A tryptophan, one of two lying a helical turn apart, was the most distinctive residue of this site on a DinB superfamily protein from Chitinophaga. The binder was a 63-residue minibinder. All structures and outcomes here were predicted by models, and none was tested experimentally.

Target: MPAIFNSTELLDQLQYKVSRLLTQVAEDLAHLPAPVLQLPPDQHKWSAIQCLEHLNIYSRYYLPQLAKAIQTAQAHQQAATPQFKSGWLGNWFTGIMEPKPNGSLPMRMQSPKSARPAATPDVTSVMNEFISGQQQLLLLLQQAHSVNLAQPKIPTTLSKLVKFSLGDTFRFFIAHEERHVLQALRAVGPC

Starting binder: VDYDDDDSDDPGTLNFGSARLQEFLRAVYVLRHSPDPADREAARATLRRLAPYWPGDYSFIDQ

Co-folded model of the target and the binder:
Amino acid sequence: MPAIFNSTELLDQLQYKVSRLLTQVAEDLAHLPAPVLQLPPDQHKWSAIQCLEHLNIYSRYYLPQLAKAIQTAQAHQQAATPQFKSGWLGNWFTGIMEPKPNGSLPMRMQSPKSARPAATPDVTSVMNEFISGQQQLLLLLQQAHSVNLAQPKIPTTLSKLVKFSLGDTFRFFIAHEERHVLQALRAVGPC
Amino acid sequence: VDYDDDDSDDPGTLNFGSARLQEFLRAVYVLRHSPDPADREAARATLRRLAPYWPGDYSFIDQ
Repeated sequence: MPAIFNSTELLDQLQYKVSRLLTQVAEDLAHLPAPVLQLPPDQHKWSAIQCLEHLNIYSRYYLPQLAKAIQTAQAHQQAATPQFKSGWLGNWFTGIMEPKPNGSLPMRMQSPKSARPAATPDVTSVMNEFISGQQQLLLLLQQAHSVNLAQPKIPTTLSKLVKFSLGDTFRFFIAHEERHVLQALRAVGPC
Repeated sequence: VDYDDDDSDDPGTLNFGSARLQEFLRAVYVLRHSPDPADREAARATLRRLAPYWPGDYSFIDQ
């Protein structure tokens, strides 16, 4: 079912979520020794640094696409509206990605081959890219307050047939980040 | 480990690389965009067949 959001409230919530992810990574991951970040919790799961590299693969595509969509919307005077109506696919994908409040995941997932991280990614470069990418994402969310969240469309990596609105792209992208940062935190876990 | 598309048959797991997901996405596209009622009804049938593989709200199929 499509959902209707207050546009400003949605963007404020997304900015809060990204800020929280940055804080979690900075406080709970970034200072750990490289061997800890590179150690998968078992043979079938990603290490914490692999989770962050997986997110970097998506950011290399989506951050430029988000920036372009905002710049185009500004150039075409596609102004902000008080309400944003999400699309069905955008809402569905966001819902299955997003961790529930109790920390459970609604669905098991397998990543496509093109988004699978290397076995032992370089910790320094992956961490720096992730942190820089989230700072850029916060800037894009701030800029998005002035533009229509529904009219710009972004081609997704899900299928050549699937485009999301600007608002749903932010929602999907950030839900995916929440999922994998949670996975990364669990990979290094409190014992 | 790279997985082939054969993992796409597991209920409750969403494989982003699977042919089943692509079939689902194509059916949603047809349902939303095709002017042909026969195409839309075939897409609904496809979506009803695929819905048991992934939990979710599928009320949009009949709207």

That tryptophan, target W92, belonged to a hydrophobic helical surface with W88, L89 and F93. Nearby lay a target strand, R108 to Q110, and a loop carrying L158 to V162. The binder paired a short strand with the target's and laid its first helix across the hydrophobic surface.

## Round 1: position 58

The change was Y to F at position 58, a binder loop residue that only grazed target W92. The binder was predicted to grip more tightly, and this became the working design. F58 packed against both target W88 and W92, and binder P55 gained a backbone hydrogen bond to W92, although binder L14 and F24 each lost a contact. Removing the hydroxyl probably let the ring settle against the tryptophans.

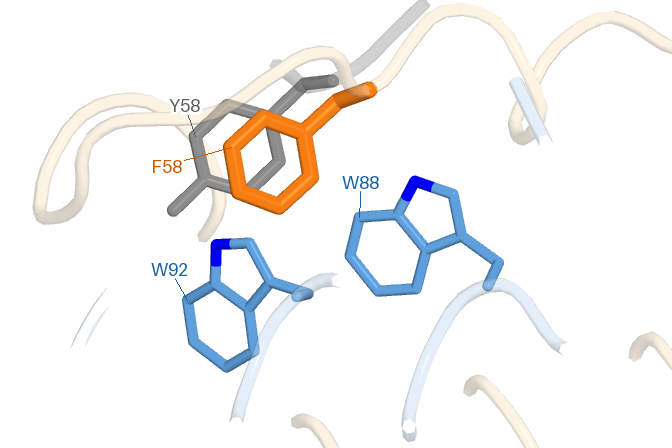
Y to F at position 58 beside target W88 and W92, with the old side chain gray, the new one orange and target residues blue. Dashes in these pictures mark polar contacts in a single prediction; only those that persist from model to model count as bonds in the text.

## Round 2: positions 1 and 13

V to E at position 1 came with T to W at position 13. Binder V1 had no stable contact, while T13, in the strand, lay against target R108, M109 and Q110. Predicted binding fell below that of the working design, which stayed. E1 brushed target K45 and M109, and W13 kept R108 and M109 but lost Q110. A bulky ring may have suited the strand poorly, though neither change was tried alone.

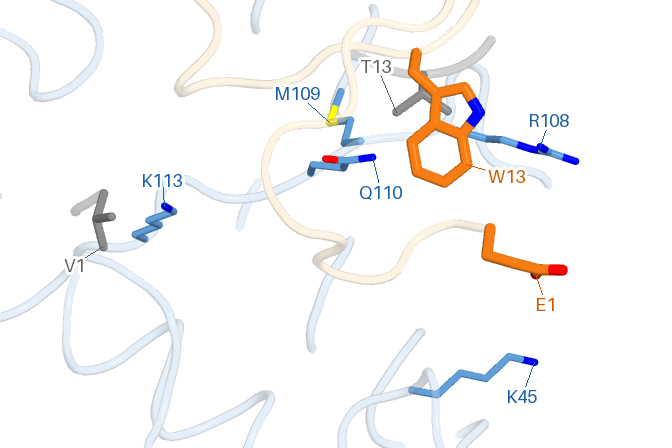
V to E at position 1 and T to W at position 13, with target K45, R108, M109, Q110 and K113.

## Round 3: positions 24, 26 and 60

This round combined F to W at position 24, R to Y at position 26 and F to G at position 60. Both binder phenylalanines had touched target W88, and R26 had touched target L161. Modelled binding was far worse, and the changes were dropped. No reliable pose emerged. Disturbing two aromatic partners of W88 was a plausible cause.

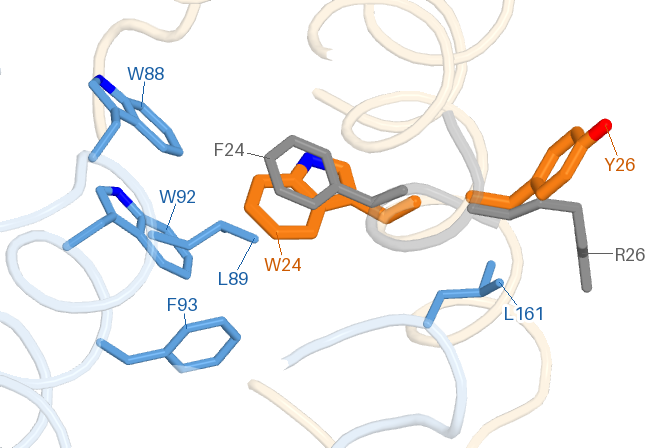
F to W at position 24 and R to Y at position 26, with target W88, L89, W92, F93 and L161.

## Round 4: positions 12, 14 and 58

The changes were G to Q at position 12, L to W at position 14 and F to W at position 58. Binder G12 and L14 had made backbone hydrogen bonds to the target strand, L14 also touching M107 and M109, and F58 had met both tryptophans. The set was expected to lower affinity sharply and was discarded. The binder could not be placed with confidence, perhaps because three larger side chains crowded the interface.

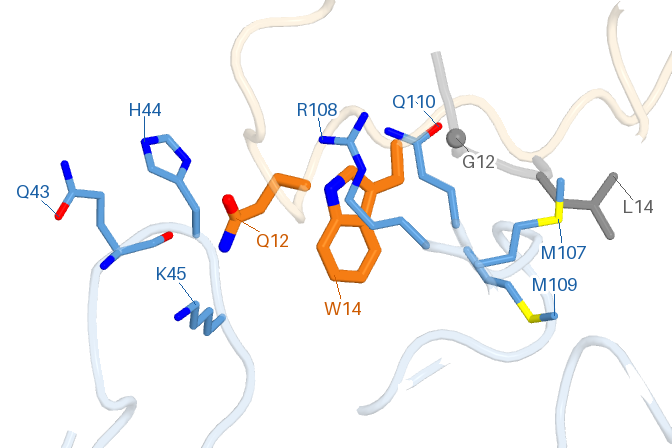
G to Q at position 12 and L to W at position 14, overlaid on the earlier pose near target M107 to Q110.

## Round 5: positions 14 and 16

L to I at position 14, beside target M107 and M109, accompanied F to L at position 16, whose ring had touched target F93, M97, M109 and P112. The computed outcome was flat, so the working design stood. I14 added target W92 and I96, while L16 lost F93 and M97. Binder L21 reached F93, and binder D57 hydrogen-bonded to the backbone of target M1. The strand pairing survived, which may have mattered more than the reshuffled packing.

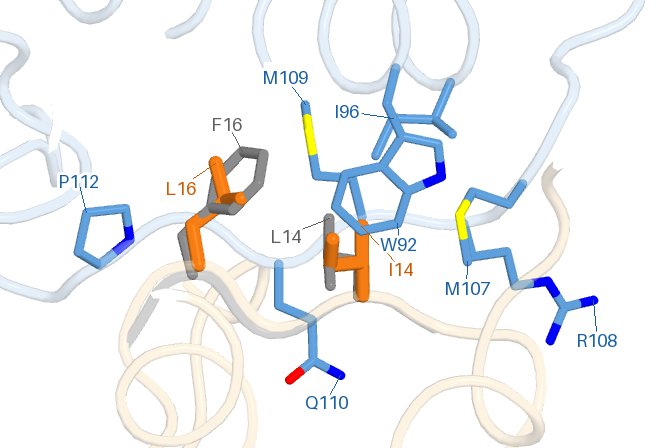
L to I at position 14 and F to L at position 16, with target W92, I96, M107 to Q110 and P112.

## Round 6: positions 10, 14 and 28

D to P at position 10 joined L to I at position 14 and V to Y at position 28. Binder D10 had no lasting contact, L14 met the two target methionines, and V28, in the helix, touched target L89. The variant was predicted to bind better and became the working design. Y28 reached target W88 as well as L89, I14 added I96, and P10 stayed clear. Binder L21 gained target F93, while T13 lost M109. Wider hydrophobic coverage was a likely reason, but no single change could be credited.

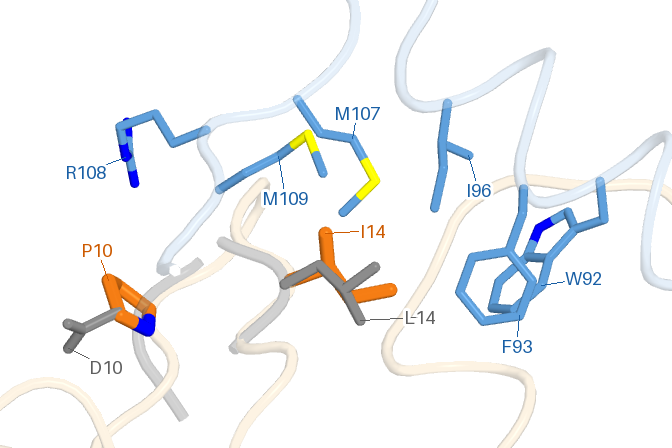
L to I at position 14 and D to P at position 10, with target W92, F93, I96 and M107 to M109.

## Round 7: position 29

The change was Y to H at position 29, where the binder helix rested on target L161. The predicted grip was about as tight as before, and Y29 stayed. The pose shifted, but H29 still met L161, suggesting that a smaller ring sufficed.

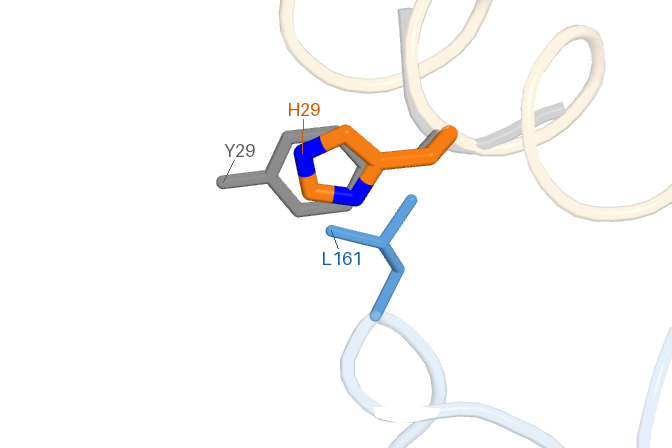
Y to H at position 29 beside target L161.

## Round 8: positions 13, 25 and 57

This round made T to Q at position 13, L to S at position 25 and D to W at position 57. Binder T13 had hydrogen-bonded to target R108, and the D57 backbone to target W88. Binder L25 had packed among target L89, F93, L158, S159 and V162. Predicted binding placed the variant far below the working design, and it was dropped. No dependable pose was found. A small polar serine would probably leave that greasy hollow unfilled, though the other changes may have contributed.

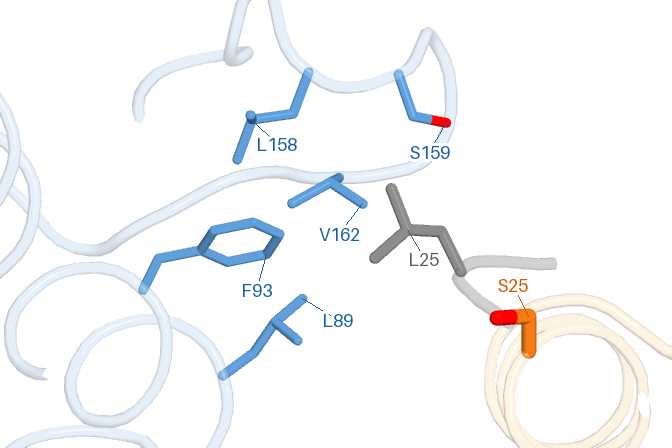
L to S at position 25, overlaid on the earlier pose with target L89, F93, L158, S159 and V162.

## Round 9: positions 2, 4 and 56

The changes were D to W at position 2, D to V at position 4 and G to M at position 56, all in binder loops. D2 had grazed target K113, D4 had formed a salt bridge with target R116, and G56 had grazed target W92. Modelled binding was much worse, and none was kept.

W2 met target L105, V4 met H44 and K45, and M56 met both tryptophans. Binder Y3 reached target W46, and D5 took over the salt bridge. However, binder G12 lost its backbone bond to target R108, L21 lost F93, and F58 lost W88. The new contacts apparently came at the expense of more central ones.

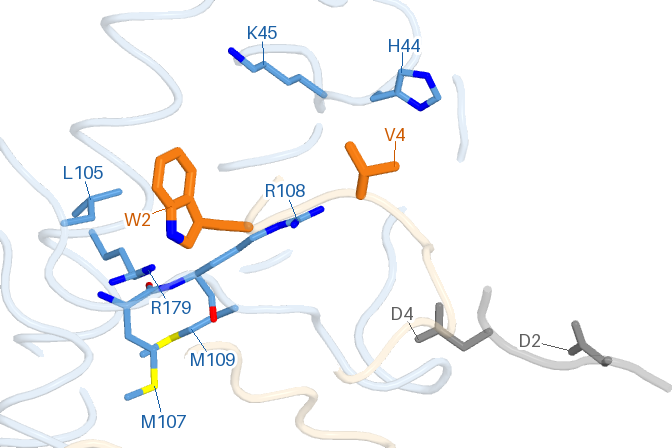
D to W at position 2 and D to V at position 4, with the old binder overlaid on the new pose near target H44, K45 and L105.

## Round 10: position 16

F to L at position 16 was now tried alone, the ring having touched target F93, M97, M109 and L158. It was expected to leave affinity intact, and F16 remained. L16 packed against just target M109 and P112 but kept the backbone bond to Q110, so the ring seemed dispensable.

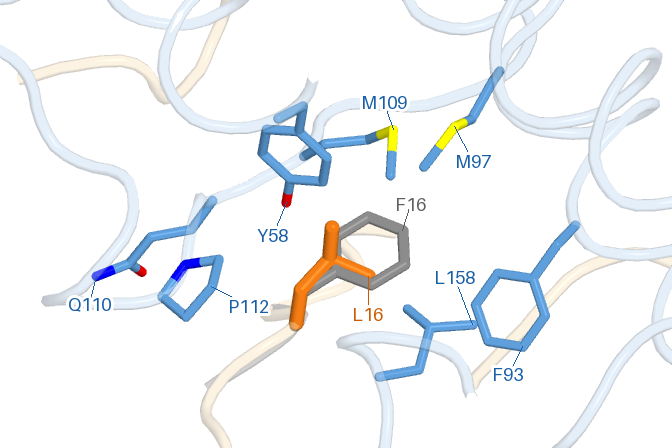
F to L at position 16, with target F93, M97, M109, Q110, P112 and L158.

## Round 11: positions 11 and 29

P to I at position 11, which had brushed target R108, came with Y to H at position 29, next to target L161. The computed outcome was flat, and neither was adopted. I11 made no stable contact and H29 kept L161, so little seemed to have changed.

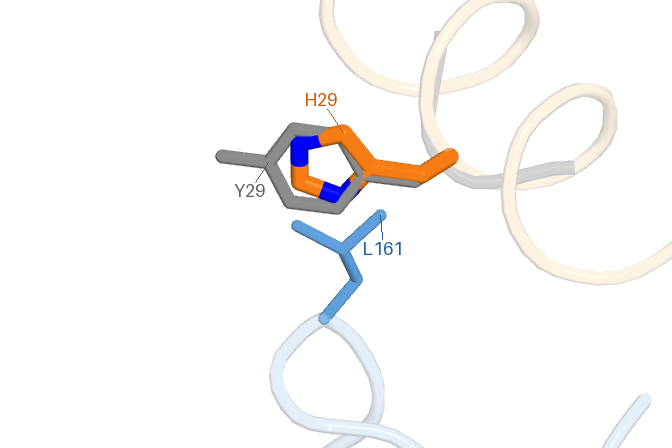
Y to H at position 29 with target L161.

## Round 12: position 32

The change was R to K at position 32, a binder helix residue without lasting target contact. The variant was predicted to bind no differently, and R32 stayed. K32 preserved the charge and likewise sat off the interface.

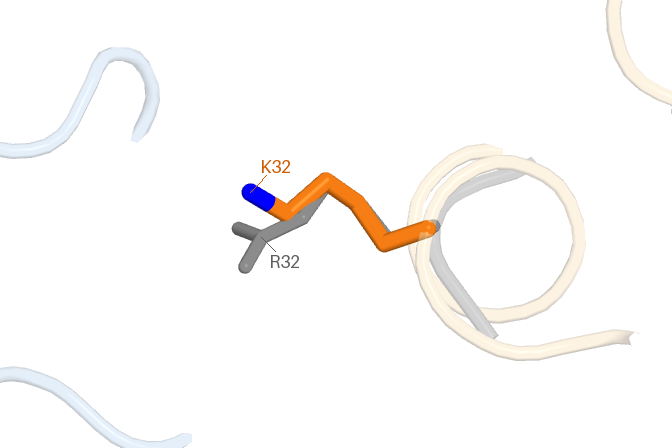
R to K at position 32, with no target residue close enough to draw.

## Round 13: position 29

Y to F at position 29 removed the hydroxyl from the ring against target L161. The modelled grip was about the same, and the change was not kept. F29 still met L161, while binder D4 lost its salt bridge to target R116. Neither hydroxyl nor bridge appeared essential.

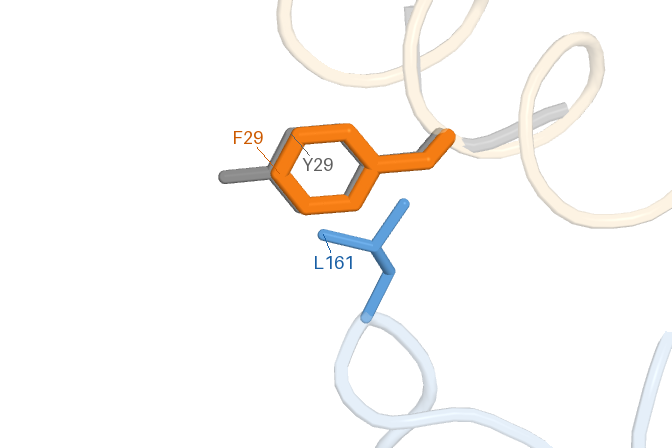
Y to F at position 29 beside target L161.

## Round 14: positions 8 and 9

S to N at position 8 came with D to T at position 9, in the loop before the binder strand, where neither had held a target contact. Predicted binding rose above that of the working design, and both were carried forward. N8 stayed clear, T9 brushed target Q110, and binder T13 regained packing against M109 and Q110. The loop may have seated the strand better, though these contacts explained the gain only partly.

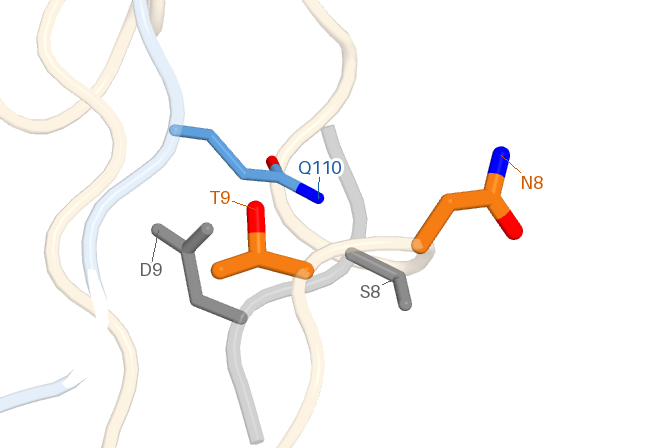
S to N at position 8 and D to T at position 9, with target Q110.

## Round 15: position 2

The change was D to E at position 2, which had grazed target K113. Computed binding was essentially unaffected, and D2 stayed. E2 made no stable contact, while binder W54 gained target M107. Keeping the charge at this peripheral position probably disturbed little.

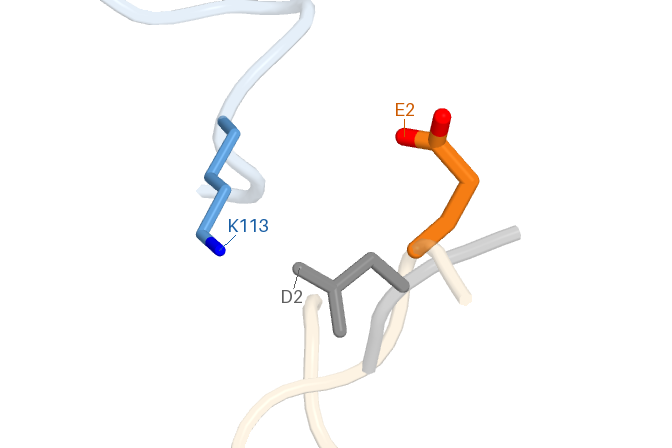
D to E at position 2, with target K113.

## What the predictions favored

The best design came from round 14 and was predicted to bind far better than the start, with a confidently modelled interface. It carried N8, T9, P10, I14, Y28 and F58.

Final binder: VDYDDDDNTPPGTINFGSARLQEFLRAYYVLRHSPDPADREAARATLRRLAPYWPGDFSFIDQ

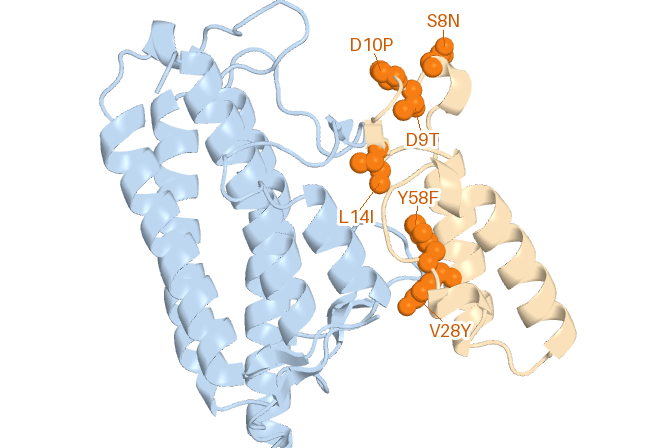
The final complex, with the target pale blue, the binder pale orange and side chains that differ from the start as orange spheres.

The predictions favored backbone pairing of binder positions 12, 14 and 16 with target R108 and Q110, with a medium-sized aliphatic side chain at 14 and either F or L at 16. They favored aromatic binder residues at 24, 28, 58 and 60 around target W88 and W92, with F over Y at 58 the only gain traced to a single change. Binder L25 supplied hydrophobic bulk between the target's helix and loop, and Y, F or H served at 29 against target L161.

The things to avoid, all inferred from combined changes, were tryptophan in the binder strand, a small polar residue at 25, loss of the ring at 60, and added hydrophobic bulk at 2, 4 and 56 that came at the cost of central contacts.